Designing a minibinder for a NIPSNAP domain-containing protein

An arginine on a strand of the target, a NIPSNAP domain-containing protein from Deinococci, offers a binder a positive charge, hydrogen bonds and a long stem to lie against. The starting design, a 74-residue minibinder, meets this strand and nearby helices with a helix, a strand and a loop. All structures and binding effects here are computed, not measured.

Target sequence, possibly one domain of the protein: MVVVRDVFQLHFGKTRDALALMKEGLAIEQRMGYPLSRVMVDVAGPYYTLVNESHFESLADFEASLARMGQDGDWRAWYARFVPLVREGRREIYRVVEV

Starting binder: SEAEDEVRLYRHAFQAAEALKAQYGAPVTIPFYPFKPPPRVIIEVDGRRYRFRARTFEELADQLEAFLREVRGR

The two are predicted to dock like this:
């Protein structure tokens, strides 16, 4: 299992708008049959941080999700509305290990 | 397509990370910066950083493919 964490630094004051769009994004994920992402914001740390955390069985499954979402019209329209709210964003990928 | 190029980007980046980890014996971190143009990838191993930036996913994937060949040829 892998965890994909998208860490967004939003433009100042854009958290409410970004969260409303994330709700729409979760609906697209649900329609496409993907597990719903966990959405988080900063309690402490850099202001206006939004984290989207999603899970896939493998890297191959994540790669397949990129191809499928990238070809989806609703996702592309959503992405175009989301990008202007983001000052900077990065993606981290983790393997889940049992300890 | 752009989606296919992005998938190729991740594949090459993961393969490069695997090769570098084997070479240096140290953890590798790859933050991807795909959400705001221009896209970027940074590969960090043992305090060393390899930075890749291009205007498109296709160009970035090509850079990482070339880097992968270089790492494997060492």
């Amino acid at each position: 299992m892998v965890v994909v964490r998208d860490v967004f630094q939003l433009h100042f004051g854009k958290t409410r708008d970004a969260l409303a769009l994330m709700k729409e994004g979760l609906a697209i994920e649900q329609r496409m049959g993907y597990p719903l992402s966990r959405v988080m914001v900063d309690v402490a740390g850099p202001y206006y941080t939004l984290v989207n955390e999603s899970h896939f069985e493998s890297l191959a499954d994540f790669e397949a999700s990129l191809a499928r979402m990238g070809q989806d019209g609703d996702w592309r329209a959503w992405y175009a509305r989301f990008v202007p709210l983001v000052r900077e964003g990065r993606r981290e990928i983790y393997r889940v290990v049992e300890v | 397509s752009e989606a296919e190029d992005e998938v190729r980007l991740y594949r090459h980046a993961f393969q490069a990370a695997e090769a570098l980890k084997a070479q240096y014996g140290a953890p590798v971190t790859i933050p991807f910066y795909p959400f705001k143009p221009p896209p970027r990838v940074i590969i960090e191993v043992d305090g060393r950083r390899y930075r890749f930036r291009a205007r498109t996913f296709e160009e970035l994937a090509d850079q990482l493919e070339a880097f992968l060949r270089e790492v494997r040829g060492r």

Swaps are always in the binder. Each mutant is built from and compared with the working design, the best so far.

1. Problem: His12, in the binder's first helix, makes no lasting contact with the target. What does His12Tyr do? Solution: It gives a predicted gain and is kept. Tyrosine also stays off the target, so any effect is probably indirect. Elsewhere, binder Arg11, Phe35 and Lys36 add contacts with target Glu63, Tyr79 and Val83, respectively. Binder Ala3 leaves target Ala67, and Phe35 loses its backbone hydrogen bond to Tyr79.

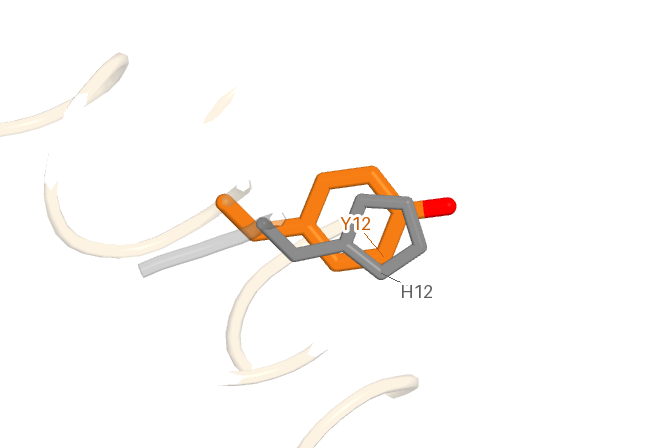
His12Tyr, with no target residue near enough to draw; close-ups show old side chains in gray, new ones in orange and target residues in blue. Only one of the repeated predictions is pictured each time, with dashes for its possible hydrogen bonds; the discussion ignores those that don't recur across predictions.

2. Problem: Phe14, in the same helix, rests against target Leu59 and Ile93. How does Phe14Leu fare? Solution: It ranks far worse, and the model cannot place the binder reliably. Leucine is hydrophobic too, but its shorter, branched shape may fit this patch poorly.

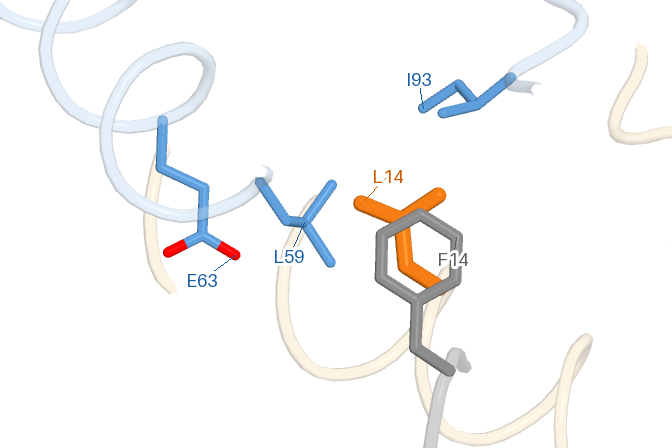
Phe14Leu beside target Leu59, Glu63 and Ile93.

3. Problem: Binder Val7 touches target Glu63 and Leu66, and Phe14 touches Leu59 and Ile93. The binder's loop residue Phe35 nestles among target Asp6, Phe8, Tyr79, Gly89, Arg90 and Arg91. What follows from Val7Ser+Phe14Leu+Phe35Tyr? Solution: A large predicted loss, with no trustworthy binding arrangement. Phe14Leu is costly alone, so the part played by the added hydroxyls is unclear.

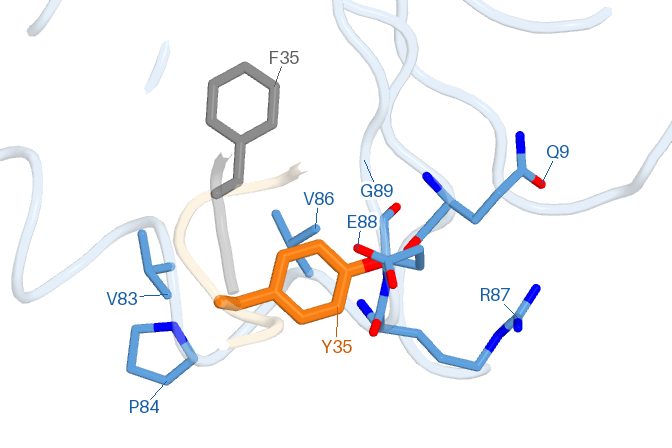
Phe35Tyr, with the mutant laid onto the earlier design's pose, near target Val83, Val86, Glu88 and Gly89.

4. Problem: Pro39, in the binder's second strand, has no steady target partner. What does Pro39Lys bring? Solution: Predicted affinity is higher, and the swap is carried forward. Lysine finds no partner either, but the Ala3 contact and Phe35 backbone bond lost in mutant 1 return. Removing a rigid proline may let the preceding loop settle.

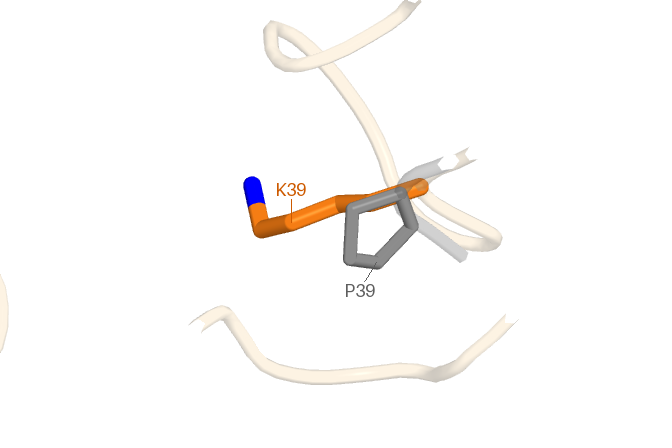
Pro39Lys, with no target residue close enough to show.

5. Problem: Binder Glu6 touches target Leu66 and forms a salt bridge with Arg91. Binder Tyr24 lies off the interface, while Lys36 touches target Val83 and hydrogen-bonds to the Val86 backbone. How does Glu6Ala+Tyr24Asp+Lys36Arg rank? Solution: Far worse, and its placement is uncertain. Alanine cannot make the salt bridge, a plausible cost, but no single swap can be blamed.

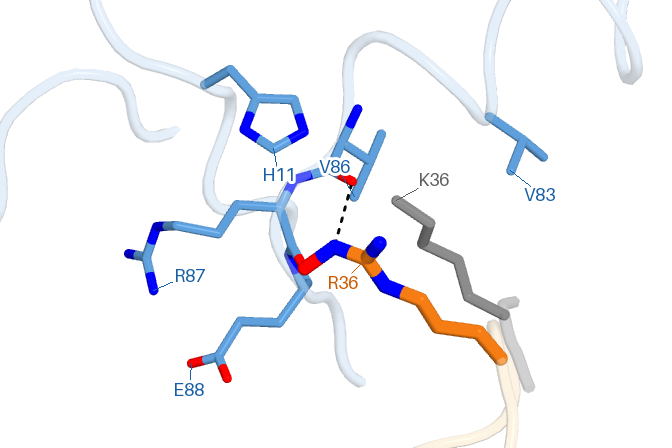
Lys36Arg near target His11, Val83, Val86 and Glu88.

6. Problem: Phe32, in the binder's first strand, leans on target Arg91 and shares a backbone hydrogen bond with it. What is the effect of Phe32Tyr? Solution: By the model, the mutant is much less likely to bind. Tyrosine keeps both interactions and also reaches target Ile93, so the contacts do not explain the loss.

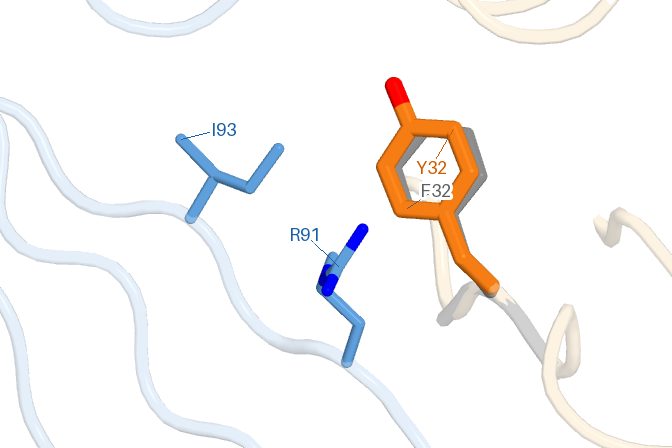
Phe32Tyr beside target Arg91 and Ile93.

7. Problem: Binder Tyr10 touches target Phe62, Leu66 and Arg91, hydrogen-bonding to the arginine. Binder Tyr33 lies along target Arg90, and Phe35 fills the pocket by target Phe8. What happens with Tyr10Trp+Tyr33Ser+Phe35Leu? Solution: Predicted affinity is much lower, and no dependable pose emerges. Enlarging one ring and removing two probably spoils the fit, though the effects cannot be separated.

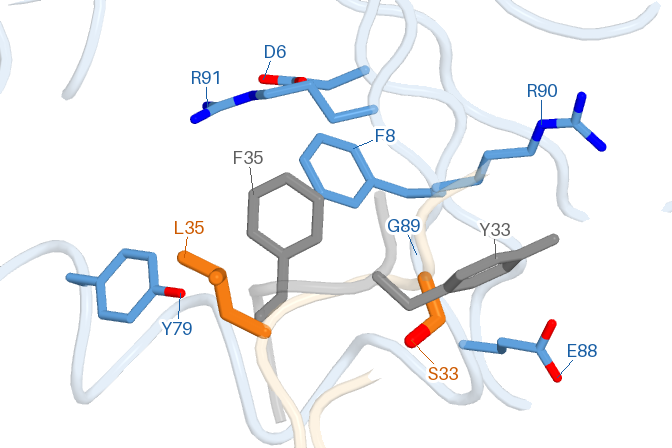
Phe35Leu and Tyr33Ser, with the mutant laid onto the earlier design's pose, among target Phe8, Tyr79, Arg90 and Arg91.

8. Problem: Binder Tyr10 hydrogen-bonds to target Arg91 and sits against Phe62 and Leu66. What comes of Tyr10Phe, which removes only the hydroxyl? Solution: A large predicted loss. The ring still meets Leu66 and Arg91, but the hydrogen bond and the Phe62 contact are gone. The hydroxyl likely anchors the ring to the arginine.

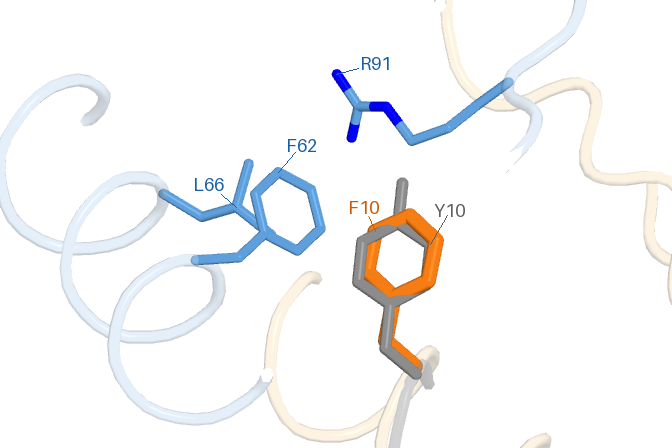
Tyr10Phe with target Phe62, Leu66 and Arg91.

9. Problem: Leu9, in the binder's first helix, has no lasting target contact. How does Leu9Met compare? Solution: It ranks better and joins the working design. Methionine also stays clear of the target, so contacts offer no explanation.

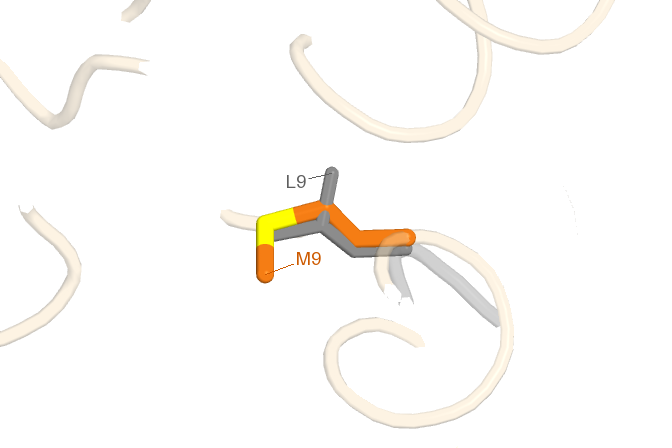
Leu9Met, with no target residue in drawing range.

10. Problem: Binder Ala3 touches target Ala67, Tyr33 touches Arg90, and Lys36 holds Val83 and the Val86 backbone. What does Ala3Val+Tyr33Leu+Lys36Arg do? Solution: It ranks far worse. Valine keeps Ala67 and adds target Gly70, leucine trades Arg90 for target Glu88, and arginine makes no stable contact. Losing the hold of Tyr33 or Lys36 could be responsible, but neither is isolated.

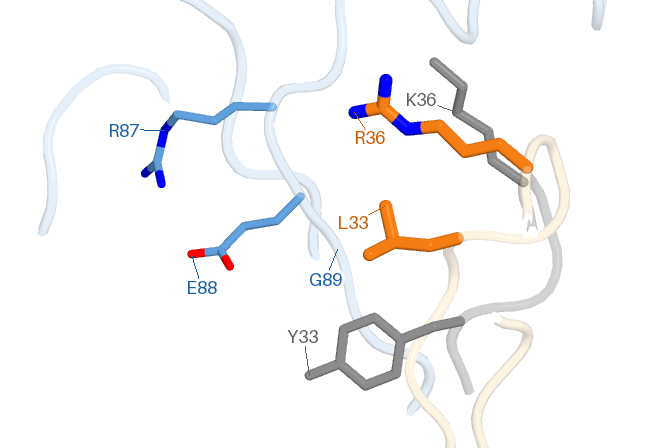
Lys36Arg and Tyr33Leu, with the old binder laid onto the new pose, near target Arg87, Glu88 and Gly89.

11. Problem: Binder Lys36 touches target Val83 and bonds to the Val86 backbone. What about Lys36Asp? Solution: The model rates it far less likely to bind. Aspartate only grazes target Arg87 and Glu88, and binder Phe35 loses its backbone bond to target Tyr79. A short, acidic side chain probably cannot replace lysine's reach and its hydrogen donation to a backbone carbonyl.

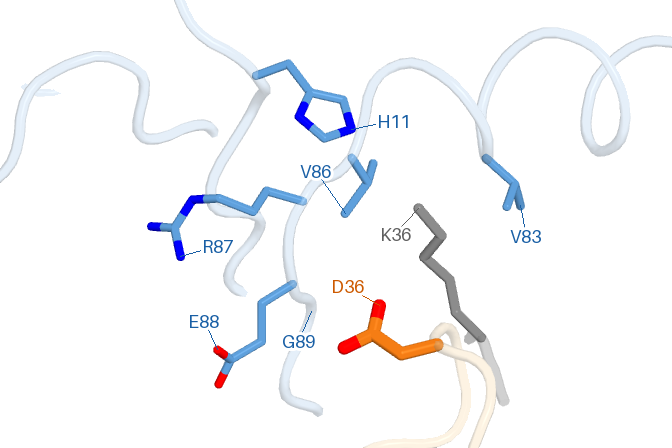
Lys36Asp near target Val83, Val86, Arg87 and Glu88.

12. Problem: Binder Phe14 meets target Leu59 and Ile93, Pro34 meets Arg91, and Lys36 meets Val83 and Val86. How does Phe14Ser+Pro34Gln+Lys36Leu fare? Solution: The predicted loss is large, and the binder's position is unresolved. The swaps remove a hydrophobic ring, a loop restraint and a hydrogen-bond donor, and any of these might matter.

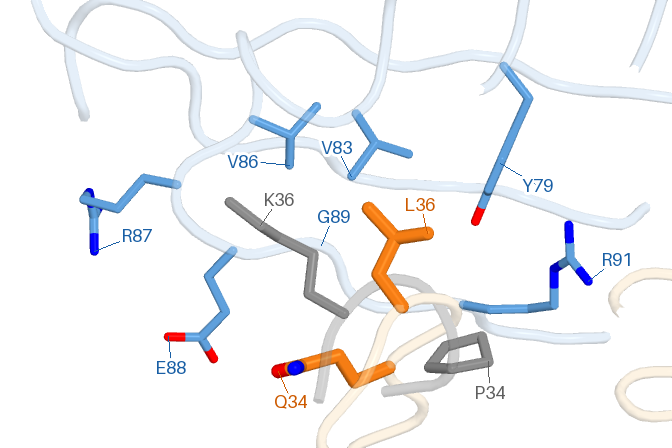
Lys36Leu and Pro34Gln, with the mutant laid onto the earlier design's pose, near target Tyr79, Val83, Val86 and Arg91.

13. Problem: Ala19, in the binder's first helix, lies off the interface. What does Ala19Val do? Solution: Predicted affinity is about the same, so alanine stays. Valine makes no steady target contact either, and the extra bulk seems tolerated.

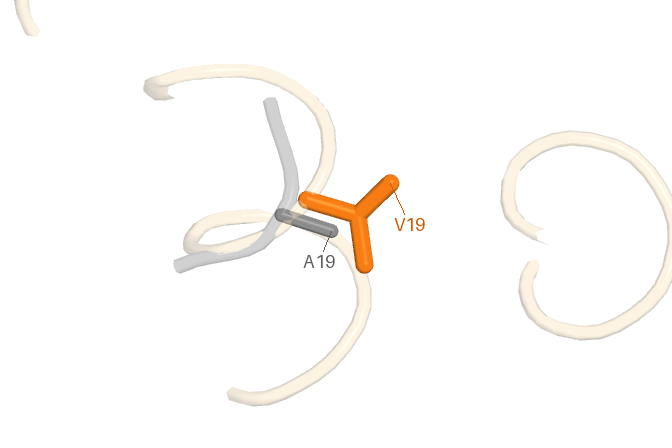
Ala19Val, with no target residue near enough to appear.

14. Problem: Binder Tyr10 now touches target Phe62, Leu66, Arg91 and Ile93 and still bonds to Arg91. Binder Arg11 forms a salt bridge with target Glu63, and Tyr33 touches Arg90. What results from Tyr10Ile+Arg11Tyr+Tyr33Asn? Solution: It ranks far worse, with no credible docking arrangement. Losing the Tyr10 hydroxyl might suffice, given mutant 8, but the salt bridge's positive charge and the Tyr33 ring go too.

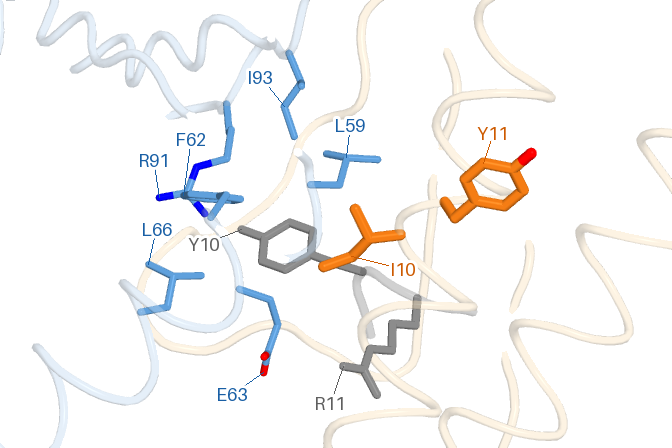
Tyr10Ile and Arg11Tyr near target Phe62, Glu63, Leu66 and Arg91.

15. Problem: Binder Phe35 sits among target Asp6, Phe8, Tyr79 and Gly89 to Arg91, its backbone bonded to Tyr79. What does Phe35Tyr do alone? Solution: Predicted affinity is much lower. Tyrosine gains hydrogen bonds to Asp6 and Arg91, but loses the snug contact with Arg90 and Arg91 and the backbone bond to Tyr79. The hydroxyl likely shifts the ring out of its preferred seat.

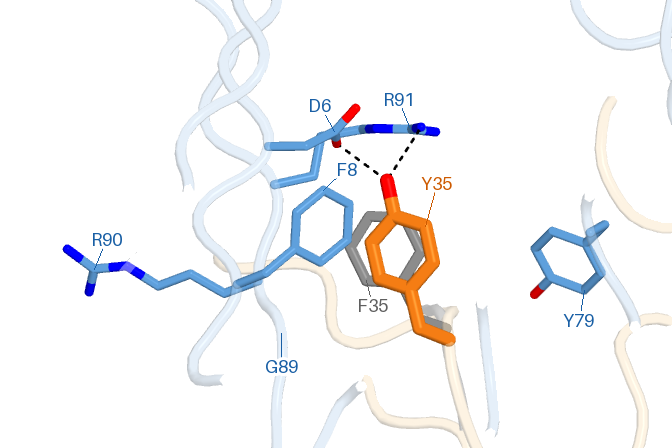
Phe35Tyr among target Asp6, Phe8, Tyr79, Arg90 and Arg91.

16. Problem: Binder Phe14 touches target Leu59 and Ile93, Pro31 touches Arg90, and Gly73, in the binder's second helix, has no steady target partner. How does Phe14Met+Pro31Gly+Gly73Ala rank? Solution: Better, and all three swaps are kept. Methionine holds Leu59 but not Ile93, while the new glycine and alanine stay off the target. Binder Ala3 gains target Leu66, and Arg11 lies less closely against target Glu63. Flexible, unbranched methionine may fit where leucine does not, and alanine may steady its helix, but credit cannot be assigned.

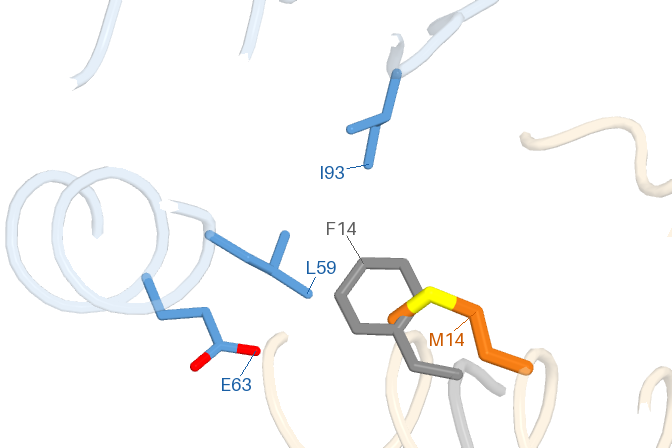
Phe14Met beside target Leu59, Glu63 and Ile93.

17. Problem: Binder Arg11 forms a salt bridge with target Glu63. What is the effect of Arg11Ile? Solution: A large predicted loss. Isoleucine only brushes target Leu59, and binder Met14 loses its own contact with that residue. The charge pair probably helps hold this stretch of helix against the target.

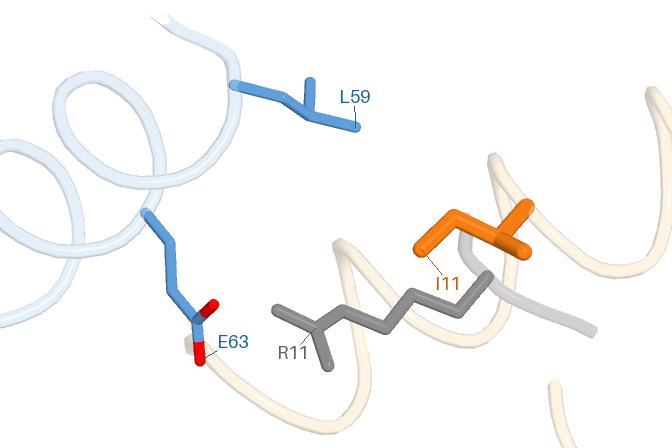
Arg11Ile near target Leu59 and Glu63.

The best design overall is mutant 16, carrying Leu9Met+His12Tyr+Phe14Met+Pro31Gly+Pro39Lys+Gly73Ala. It ranks far better than the start, and its interface is predicted with confidence.

Final binder: SEAEDEVRMYRYAMQAAEALKAQYGAPVTIGFYPFKPPKRVIIEVDGRRYRFRARTFEELADQLEAFLREVRAR

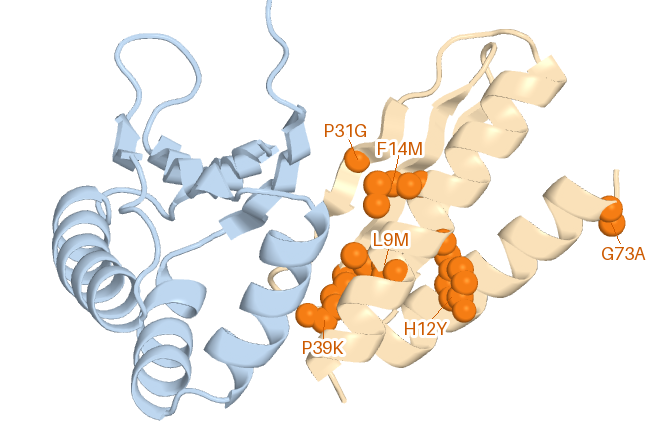
The final complex, with the target pale blue, the binder pale orange and side chains that differ from the start as orange spheres.

What does this target want? The predictions favor a binder that surrounds target Arg91, using an acid at position 6, tyrosine with its hydroxyl at 10, a backbone hydrogen bond from Phe32 and contact from Pro34. They also favor phenylalanine at 35 for the pocket by target Phe8 and Tyr79, lysine at 36 for the Val86 backbone, and arginine at 11 for Glu63. Position 14 suits methionine or phenylalanine against target Leu59. Binder Tyr33 lies on target Glu88 and Arg90 and, like Glu6 and Pro34, is changed only in combination, so its individual worth is uncertain. Binder Ala3 and Val7 rest on a target helix, and Arg40 pairs with target Glu88.

The predictions argue against adding a hydroxyl at binder position 32 or 35, removing it at 10, or placing leucine at 14, isoleucine at 11 or aspartate at 36. Every single swap that gives a predicted gain lies outside direct contact, so the model favors preserving the main anchors and tuning the scaffold around them.